Mutational analysis of a nanobody designed against an RpiR family transcriptional regulator

The target was an RpiR family transcriptional regulator from Collinsella.

Target sequence: MQDSFYNHVKSGEKDLNDLEGKILRYIVSLRGDIEQATSKGIAAHFYVAPNTIVRLAHKLGFTGFTELKHSYLLSLERNRYTIETIPLDLQIIQTKDLVHDITINKVVDAIEHAGHIVFFCSGFSKYPCLEMAEKLKIMGKNTDTLSERHVMRHYAELLGPDDLVFSVSISGETEVSIDATSIAKSRGSKIVTMTGISKNSLSKLADIPLFTVEKQVRFGNMDLDSRLMFHYVFEMIFERFFERTQQAEMES

Starting nanobody (numbered sequentially, not by an antibody scheme): QVQLVESGGGLVRPGGSLRLSCAASGSTDGILFVGWYRQAPGKQRELVARIVGTLLTNYADSVKGRFTISRDNAKNAVYLQMNSLKPEDTAVYYCNADTPGSDSDDYWGQGTQVTVSS

A model of the two together, with the target as the first chain:
Amino acid sequence: MQDSFYNHVKSGEKDLNDLEGKILRYIVSLRGDIEQATSKGIAAHFYVAPNTIVRLAHKLGFTGFTELKHSYLLSLERNRYTIETIPLDLQIIQTKDLVHDITINKVVDAIEHAGHIVFFCSGFSKYPCLEMAEKLKIMGKNTDTLSERHVMRHYAELLGPDDLVFSVSISGETEVSIDATSIAKSRGSKIVTMTGISKNSLSKLADIPLFTVEKQVRFGNMDLDSRLMFHYVFEMIFERFFERTQQAEMES
Amino acid sequence: QVQLVESGGGLVRPGGSLRLSCAASGSTDGILFVGWYRQAPGKQRELVARIVGTLLTNYADSVKGRFTISRDNAKNAVYLQMNSLKPEDTAVYYCNADTPGSDSDDYWGQGTQVTVSS
């Protein structure tokens, strides 16, 4: 059985000191640019000997930096997903294929049991979150939507096992969301993530990861990607929550 | 947890066809990402084809138009139809499945040999 890059990191990270952890985070931050990186170049960036990079690779279970690099590049290819430009109606069908009824029920269970429901988001992703948070608030849930770095991090430190976090990010690589979500998870909160379809860092934190198929819209380097599917999935969740709430009221 | 068993490999002449199957068993709920990888002797393992859910597919450039990945959720099975096989396709083919989330794990089959030779 051959382990993936992330399985190597998961099993070996406990053996890393603080500096080695920083080096690993830097390596991951390079993404595709790692193809041109060398152990010597990375070592120079951190003012360490190249053998330090080789030892890091060994602690993660690789034979050296070359194998580590290839394994990470392979993981990026597994995460690389290019969505052809397709009509939004077809994106709904594809998103529905990714969101199973059992998963929706698990999210609704989490909403019903939650004391406090907090949304971590940024940019255009805040708008689906604001709508969902307000609708849940009308239904009697205690909700907040947070989109500012210092507020997200601070608030995450206050959460606990009775609380639910929705962390929402198209890329799943928004650093502030990953940081705040990791804190909330360490505090015992239940984590639901919603991201575009990929193997991404944010979804790795989730108890219940949700995925959408979003139309990619490029204007230079600006993020104009659709959030319509975030609205769609939130509507699927809310409709199910509403139905179960109404059924419970009729039976009482 | 999840166990993956590949089948359908073998020896075939150039231009021939094979169909690989990957059967998943165990705790198969939450399997979202499924793919076929291959490793030729002395080479690194490479992605051949992947499917997310049942509809979203991606192929390596070297196999586009010749290979087709498909998934049958009712049978917990994934297939790789390989047509117009070339000697360069000779490799051990591995099925891979991944569950997303914090309890995620990365599952691999033991591999099945495909040999294309005249």

All structures and outcomes were computed, and none was measured experimentally.

1. Mutating the binder's leucine 56 to isoleucine and threonine 99 to arginine left its predicted hold on the target tighter than that of the starting design. In CDR2, Ile56 lay against target Gln94 and Leu98, as the leucine had, while position 99 in CDR3 made no stable contact before or after. Elsewhere, binder Gln44 gained a hydrogen bond to target His70 and binder Arg50 met target Tyr81, although binder Leu55 left target Gln94. Neither mutation could be credited alone. Both entered the template, the running best on which each subsequent step was built.

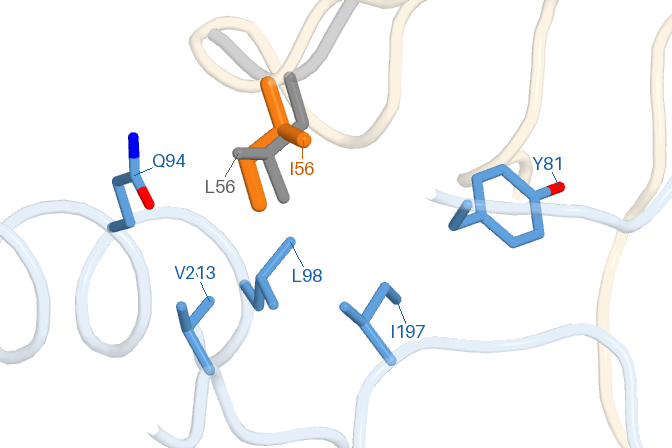
Leucine 56 (gray) to isoleucine (orange), with target residues including Tyr81, Gln94 and Leu98 (blue). These views use one predicted model apiece and draw its polar contacts as dashes; the text counts only contacts that most of the models share.

2. For serine 102 to arginine with aspartate 105 to glutamate, both in CDR3, the predicted binding verdict was neutral. Arg102 kept the backbone hydrogen bonds to target Lys204 and Ala206 and formed a salt bridge with Asp207, but lacked the serine's hydrogen bond to Lys185. Glu105 lost the aspartate's salt bridge to target Lys10. Gains and losses may have cancelled, and the template was retained.

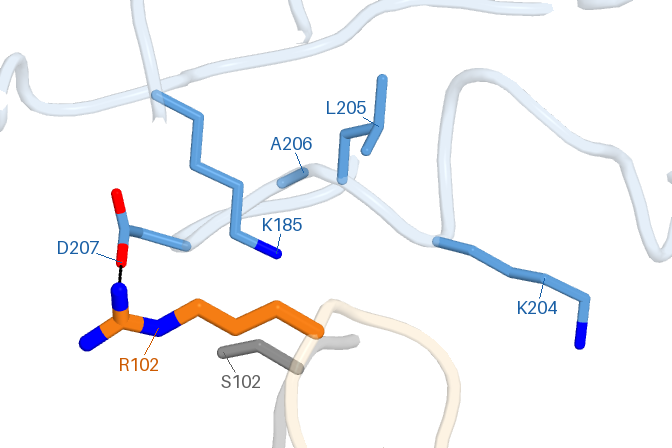
Serine 102 to arginine near target Lys185, Ala206 and Asp207, with the old binder superposed on the new pose.

3. As a result of mutating asparagine 58 to tyrosine, asparagine 96 to phenylalanine and glycine 101 to valine, predicted affinity was lost. Tyr58 in CDR2 gave up a hydrogen bond to the backbone of target Thr82, and Phe96 in CDR3 lost a marginal contact with target Lys199. Val101 pressed against target Ser203 and Pro209, whereas the glycine had made a backbone hydrogen bond with Ser203. The pose shifted, possibly to accommodate the valine, but the three effects were inseparable. None of the mutations was kept.

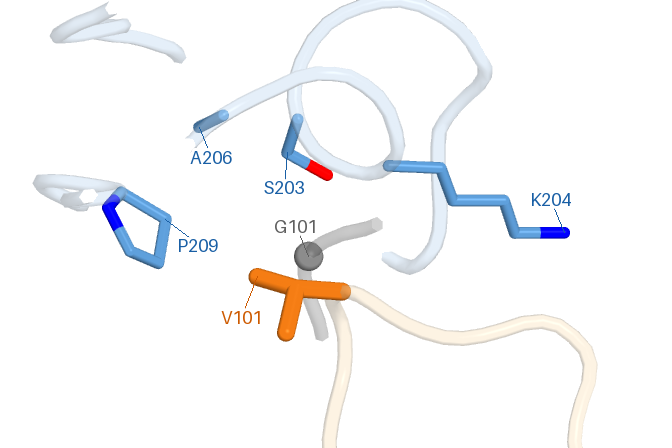
Glycine 101 to valine beside target Ser203, Lys204, Ala206 and Pro209.

4. Serine 102 to alanine left the modelled binder holding the target about as tightly as the template, which stayed in place. The hydroxyl's hydrogen bonds to target Lys185 and Ala206 disappeared, while backbone pairing with Lys204 and Ala206 survived. This suggested that the position contributed mainly through its main chain.

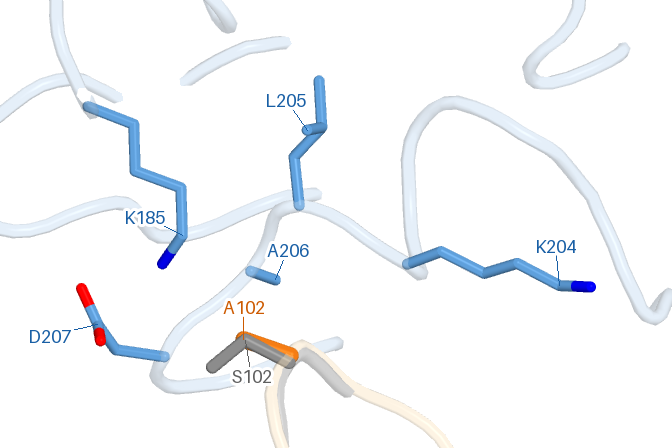
Serine 102 to alanine beside target Lys185, Lys204 and Ala206.

5. Leucine 32 to threonine with aspartate 105 to lysine produced essentially unaltered binding in the prediction. In CDR1, Leu32 had rested on target Phe211, whereas the smaller threonine only grazed Leu98 and Ile197. Lys105 forfeited the salt bridge to target Lys10. The contacts did not explain why these losses were tolerated, and neither mutation was adopted.

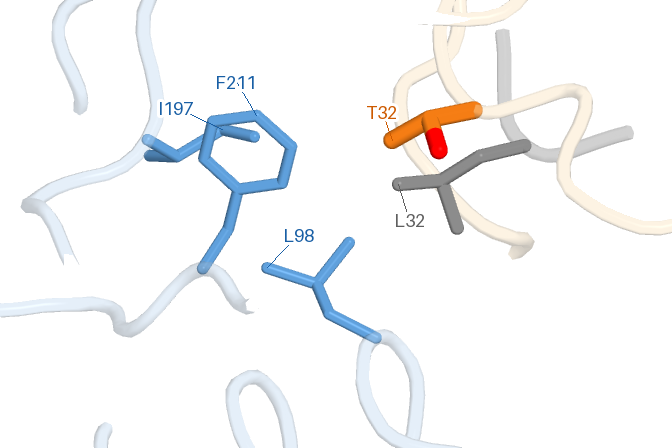
Leucine 32 to threonine near target Leu98, Ile197 and Phe211.

6. Phenylalanine 33 to tryptophan tightened the predicted hold relative to the template. This CDR1 residue kept its contacts with target Ile197, Ser198 and Lys199 and exchanged Tyr81 for Phe211. The larger indole ring plausibly covered the hydrophobic surface of Ile197 and Phe211 more fully. The pose shifted, with costs that included the hydrogen bond from binder Gly101 to target Ser203 and a close approach of like charges between binder Arg50 and target Lys199. The variant became the template.

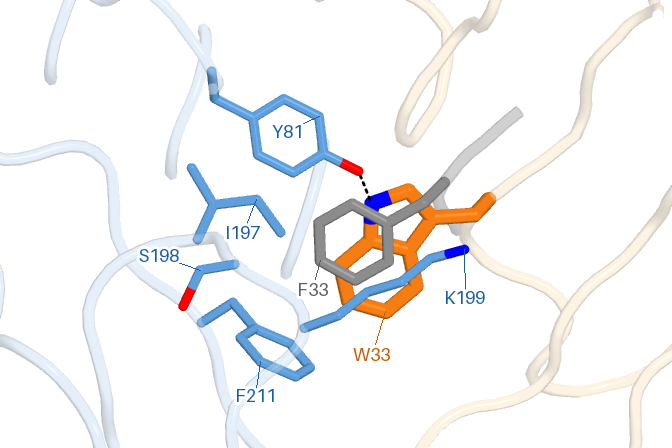
Phenylalanine 33 to tryptophan among target Tyr81, Ile197, Ser198, Lys199 and Phe211.

7. For valine 34 to alanine, the computed verdict on binding was neutral. Neither side chain at this CDR1 position engaged the target stably, so shortening it presumably removed nothing from the interface. The template kept its valine.

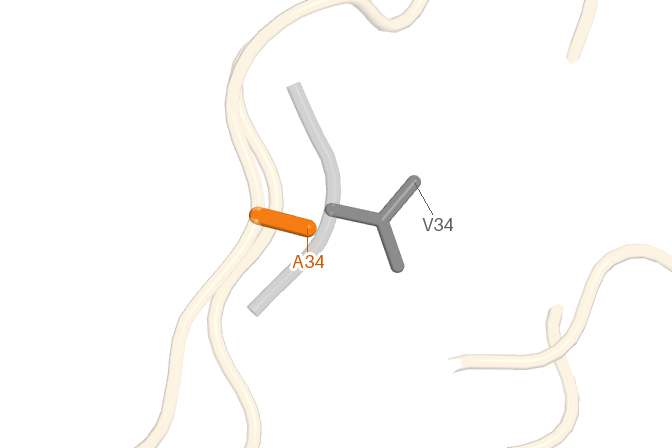
Valine 34 to alanine, with no target residue near enough to be drawn.

8. With isoleucine 56 to valine and serine 102 to valine, predicted affinity fell. The shorter Val56 kept target Gln94 but exchanged Leu98 for Ile197. Val102 preserved the backbone pairing, replacing the hydroxyl's hydrogen bonds with nonpolar contact against target Lys185 and Ala206, and the pose shifted. Since alanine had been tolerated at 102, the missing hydroxyl was a less likely cause than branching there or the trimming of position 56. Both mutations were discarded.

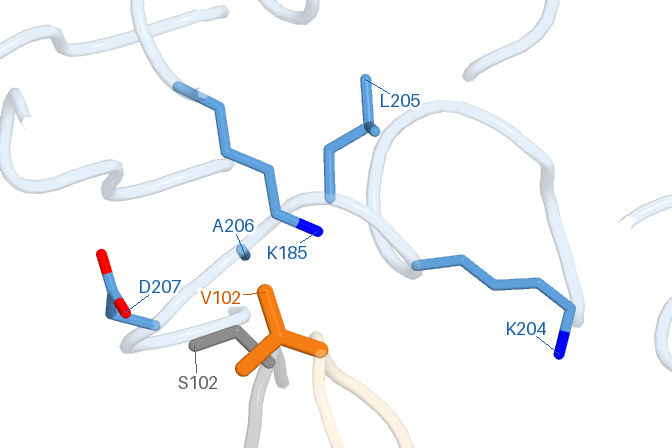
Serine 102 to valine beside target Lys185, Leu205 and Ala206.

9. Leucine 32 to proline left the binder gripping the target less tightly in the model, and was not kept. Pro32 still met target Phe211 and added Ile197, so lost contact did not account for the result. Proline restricts the backbone and lacks an amide hydrogen, which may have disturbed CDR1 beside binder Trp33.

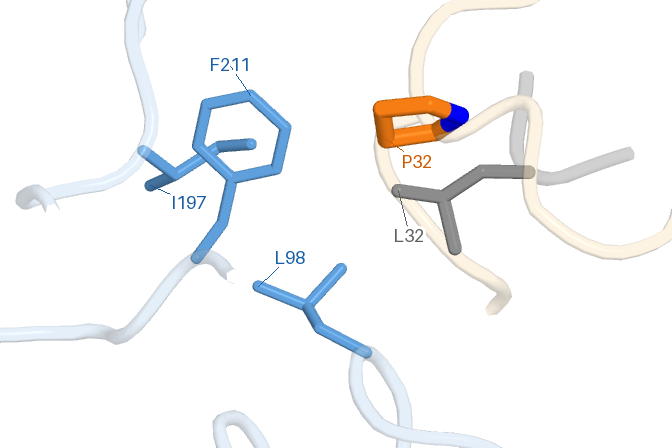
Leucine 32 to proline near target Leu98, Ile197 and Phe211.

10. Aspartate 105 to alanine produced no appreciable change in predicted binding. In this template the aspartate already lacked a stable target partner, and alanine found none. Binder Ser102 lost its hydrogen bond to target Lys185, while binder Arg50 no longer sat close to the like charge of target Lys199. The template was unchanged.

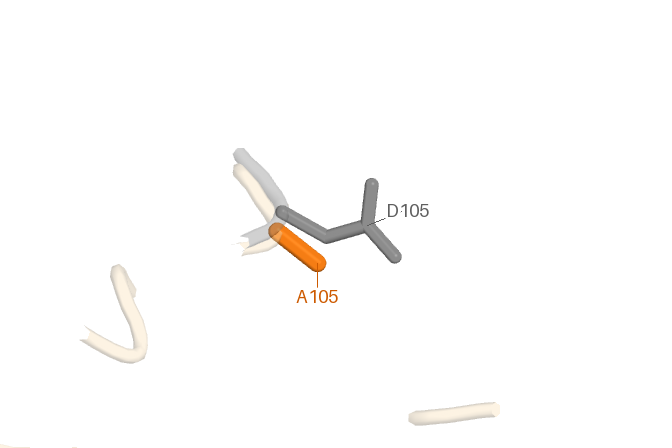
Aspartate 105 to alanine, with the old binder superposed on the new pose and no target residue within drawing range.

11. Leucine 55 to phenylalanine, aspartate 98 to serine and glycine 101 to leucine left the predicted hold far looser. The variant could not be placed reliably, so its contacts were unknown. In the template, Leu55 of CDR2 lay against the target's helical Ile93, Gln94 and Asp97, Asp98 of CDR3 formed a salt bridge with target Lys199, and Gly101 skimmed the surface around target Ser203. Added bulk at 55 or 101, or the missing charge at 98, could each have been responsible. All three mutations were rejected.

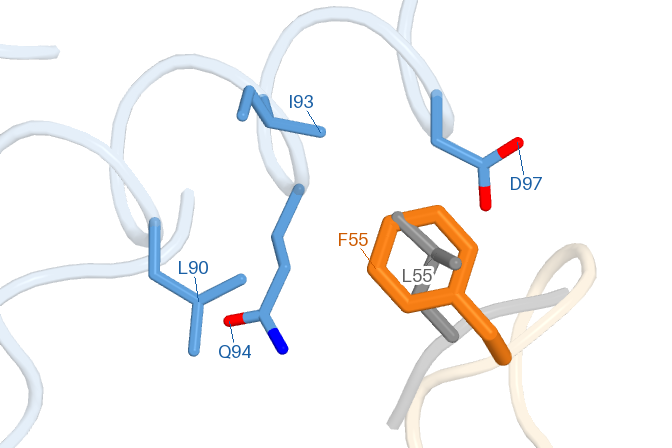
Leucine 55 to phenylalanine beside target Leu90, Ile93, Gln94 and Asp97.

12. For leucine 32 to lysine with serine 102 to leucine, the predicted binding verdict was strongly unfavorable. Again no dependable pose emerged. Lysine may have brought a charge onto the hydrophobic surface at target Phe211, and leucine may have disrupted pairing with target Lys204 and Ala206. Size alone at 102 was a poor explanation, because arginine had been accommodated. The template stood.

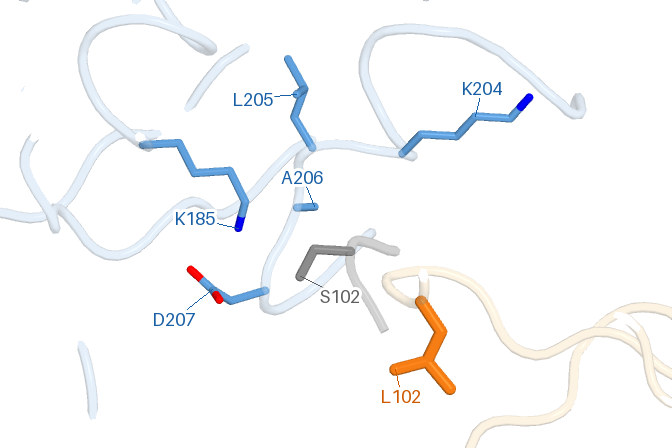
Serine 102 to leucine near target Lys185, Lys204 and Ala206, with the variant superposed on the earlier design's pose.

13. As a result of serine 102 to alanine and serine 104 to alanine, predicted affinity was neither gained nor lost. Ala102 retained only its backbone hydrogen bond with target Ala206, and position 104, also in CDR3, had no persistent contact in either form. Both hydroxyls appeared dispensable, but the template was not replaced.

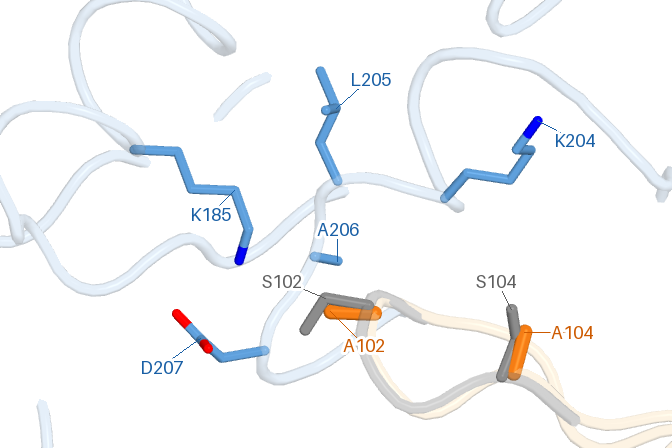
Serines 102 and 104 to alanine, with target Lys185 and Lys204 through Asp207.

14. Asparagine 58 to aspartate, proline 100 to tryptophan and serine 104 to alanine left the modelled binder holding the target more tightly. In CDR3, Pro100 had rested on target Pro209 and Phe211. In a shifted pose, Trp100 instead lay against target Lys199, Ser203 and Lys204 and hydrogen bonded to Ser203. Ala104 now reached target Lys204, binder Arg50 bonded to the backbone of target Arg78, and position 58 had no stable contact before or after. An indole can both cover the aliphatic stems of lysines and donate a hydrogen bond, which may have helped, although no variant isolated it. All three mutations entered the template.

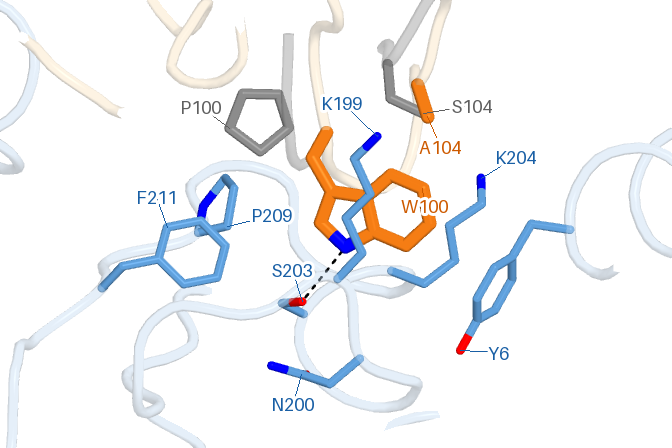
Proline 100 to tryptophan and serine 104 to alanine, with target residues including Lys199, Ser203, Lys204, Pro209 and Phe211.

15. Glycine 101 to glutamate produced much weaker predicted binding. The glycine's backbone hydrogen bond to target Lys204 gave way to a glancing contact, with no salt bridge. Binder Trp100 lost its contact with target Lys199 and its hydrogen bond to Ser203, settling on Pro209 and Phe211, and binder Ser102 lost its pairing with target Lys204. Consistent with the valine and leucine variants, a side chain here seemed to prevent close seating of the loop. The glycine was retained.

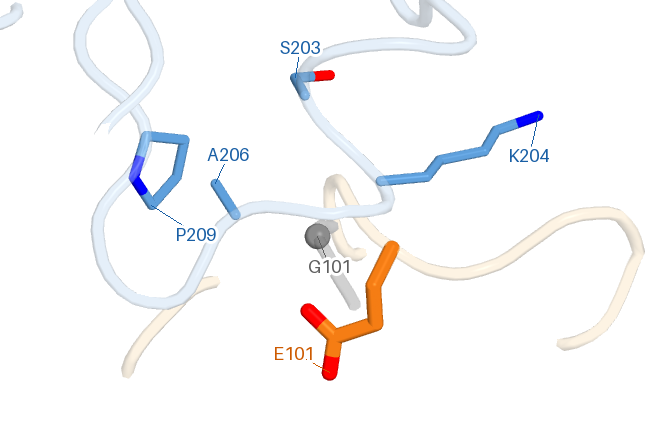
Glycine 101 to glutamate beside target Ser203, Lys204, Ala206 and Pro209.

The best design was that of step 14, which had a confidently modelled interface and was predicted to bind far better than the starting nanobody. It carried phenylalanine 33 to tryptophan, leucine 56 to isoleucine, asparagine 58 to aspartate, threonine 99 to arginine, proline 100 to tryptophan and serine 104 to alanine.

Final sequence: QVQLVESGGGLVRPGGSLRLSCAASGSTDGILWVGWYRQAPGKQRELVARIVGTLITDYADSVKGRFTISRDNAKNAVYLQMNSLKPEDTAVYYCNADRWGSDADDYWGQGTQVTVSS

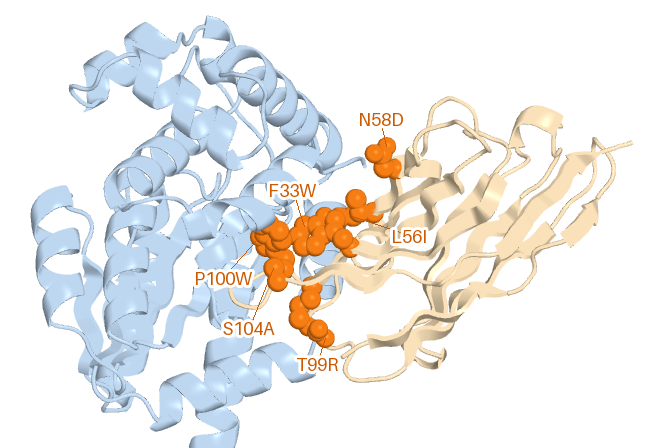
The final complex, with the target pale blue, the binder pale orange and side chains that differ from the start as orange spheres.

Overall, the predictions favored hydrophobic cover of target Ile197 and Phe211, supplied by binder Leu32, Val52 and Trp33, the last being the only individually demonstrated gain. Along the target helix from Ile93 to Leu98, the favored designs had aliphatic residues at 55 and 56, with binder Thr54 hydrogen bonding to target Asp97. In CDR3, the best combination placed an acid at 98 against target Lys199, tryptophan at 100, glycine at 101 and alanine at 104, with the backbone of 102 paired to target Lys204 and Ala206. Serine or alanine sufficed at 102, and the substitutions tried at 34 and 105 mattered little. The predictions most clearly disfavored proline at 32 and glutamate at 101. Other side chains at 101, lysine at 32, phenylalanine at 55, serine at 98, valine at 56, and valine or leucine at 102 also warranted caution, although they were tested only in combination.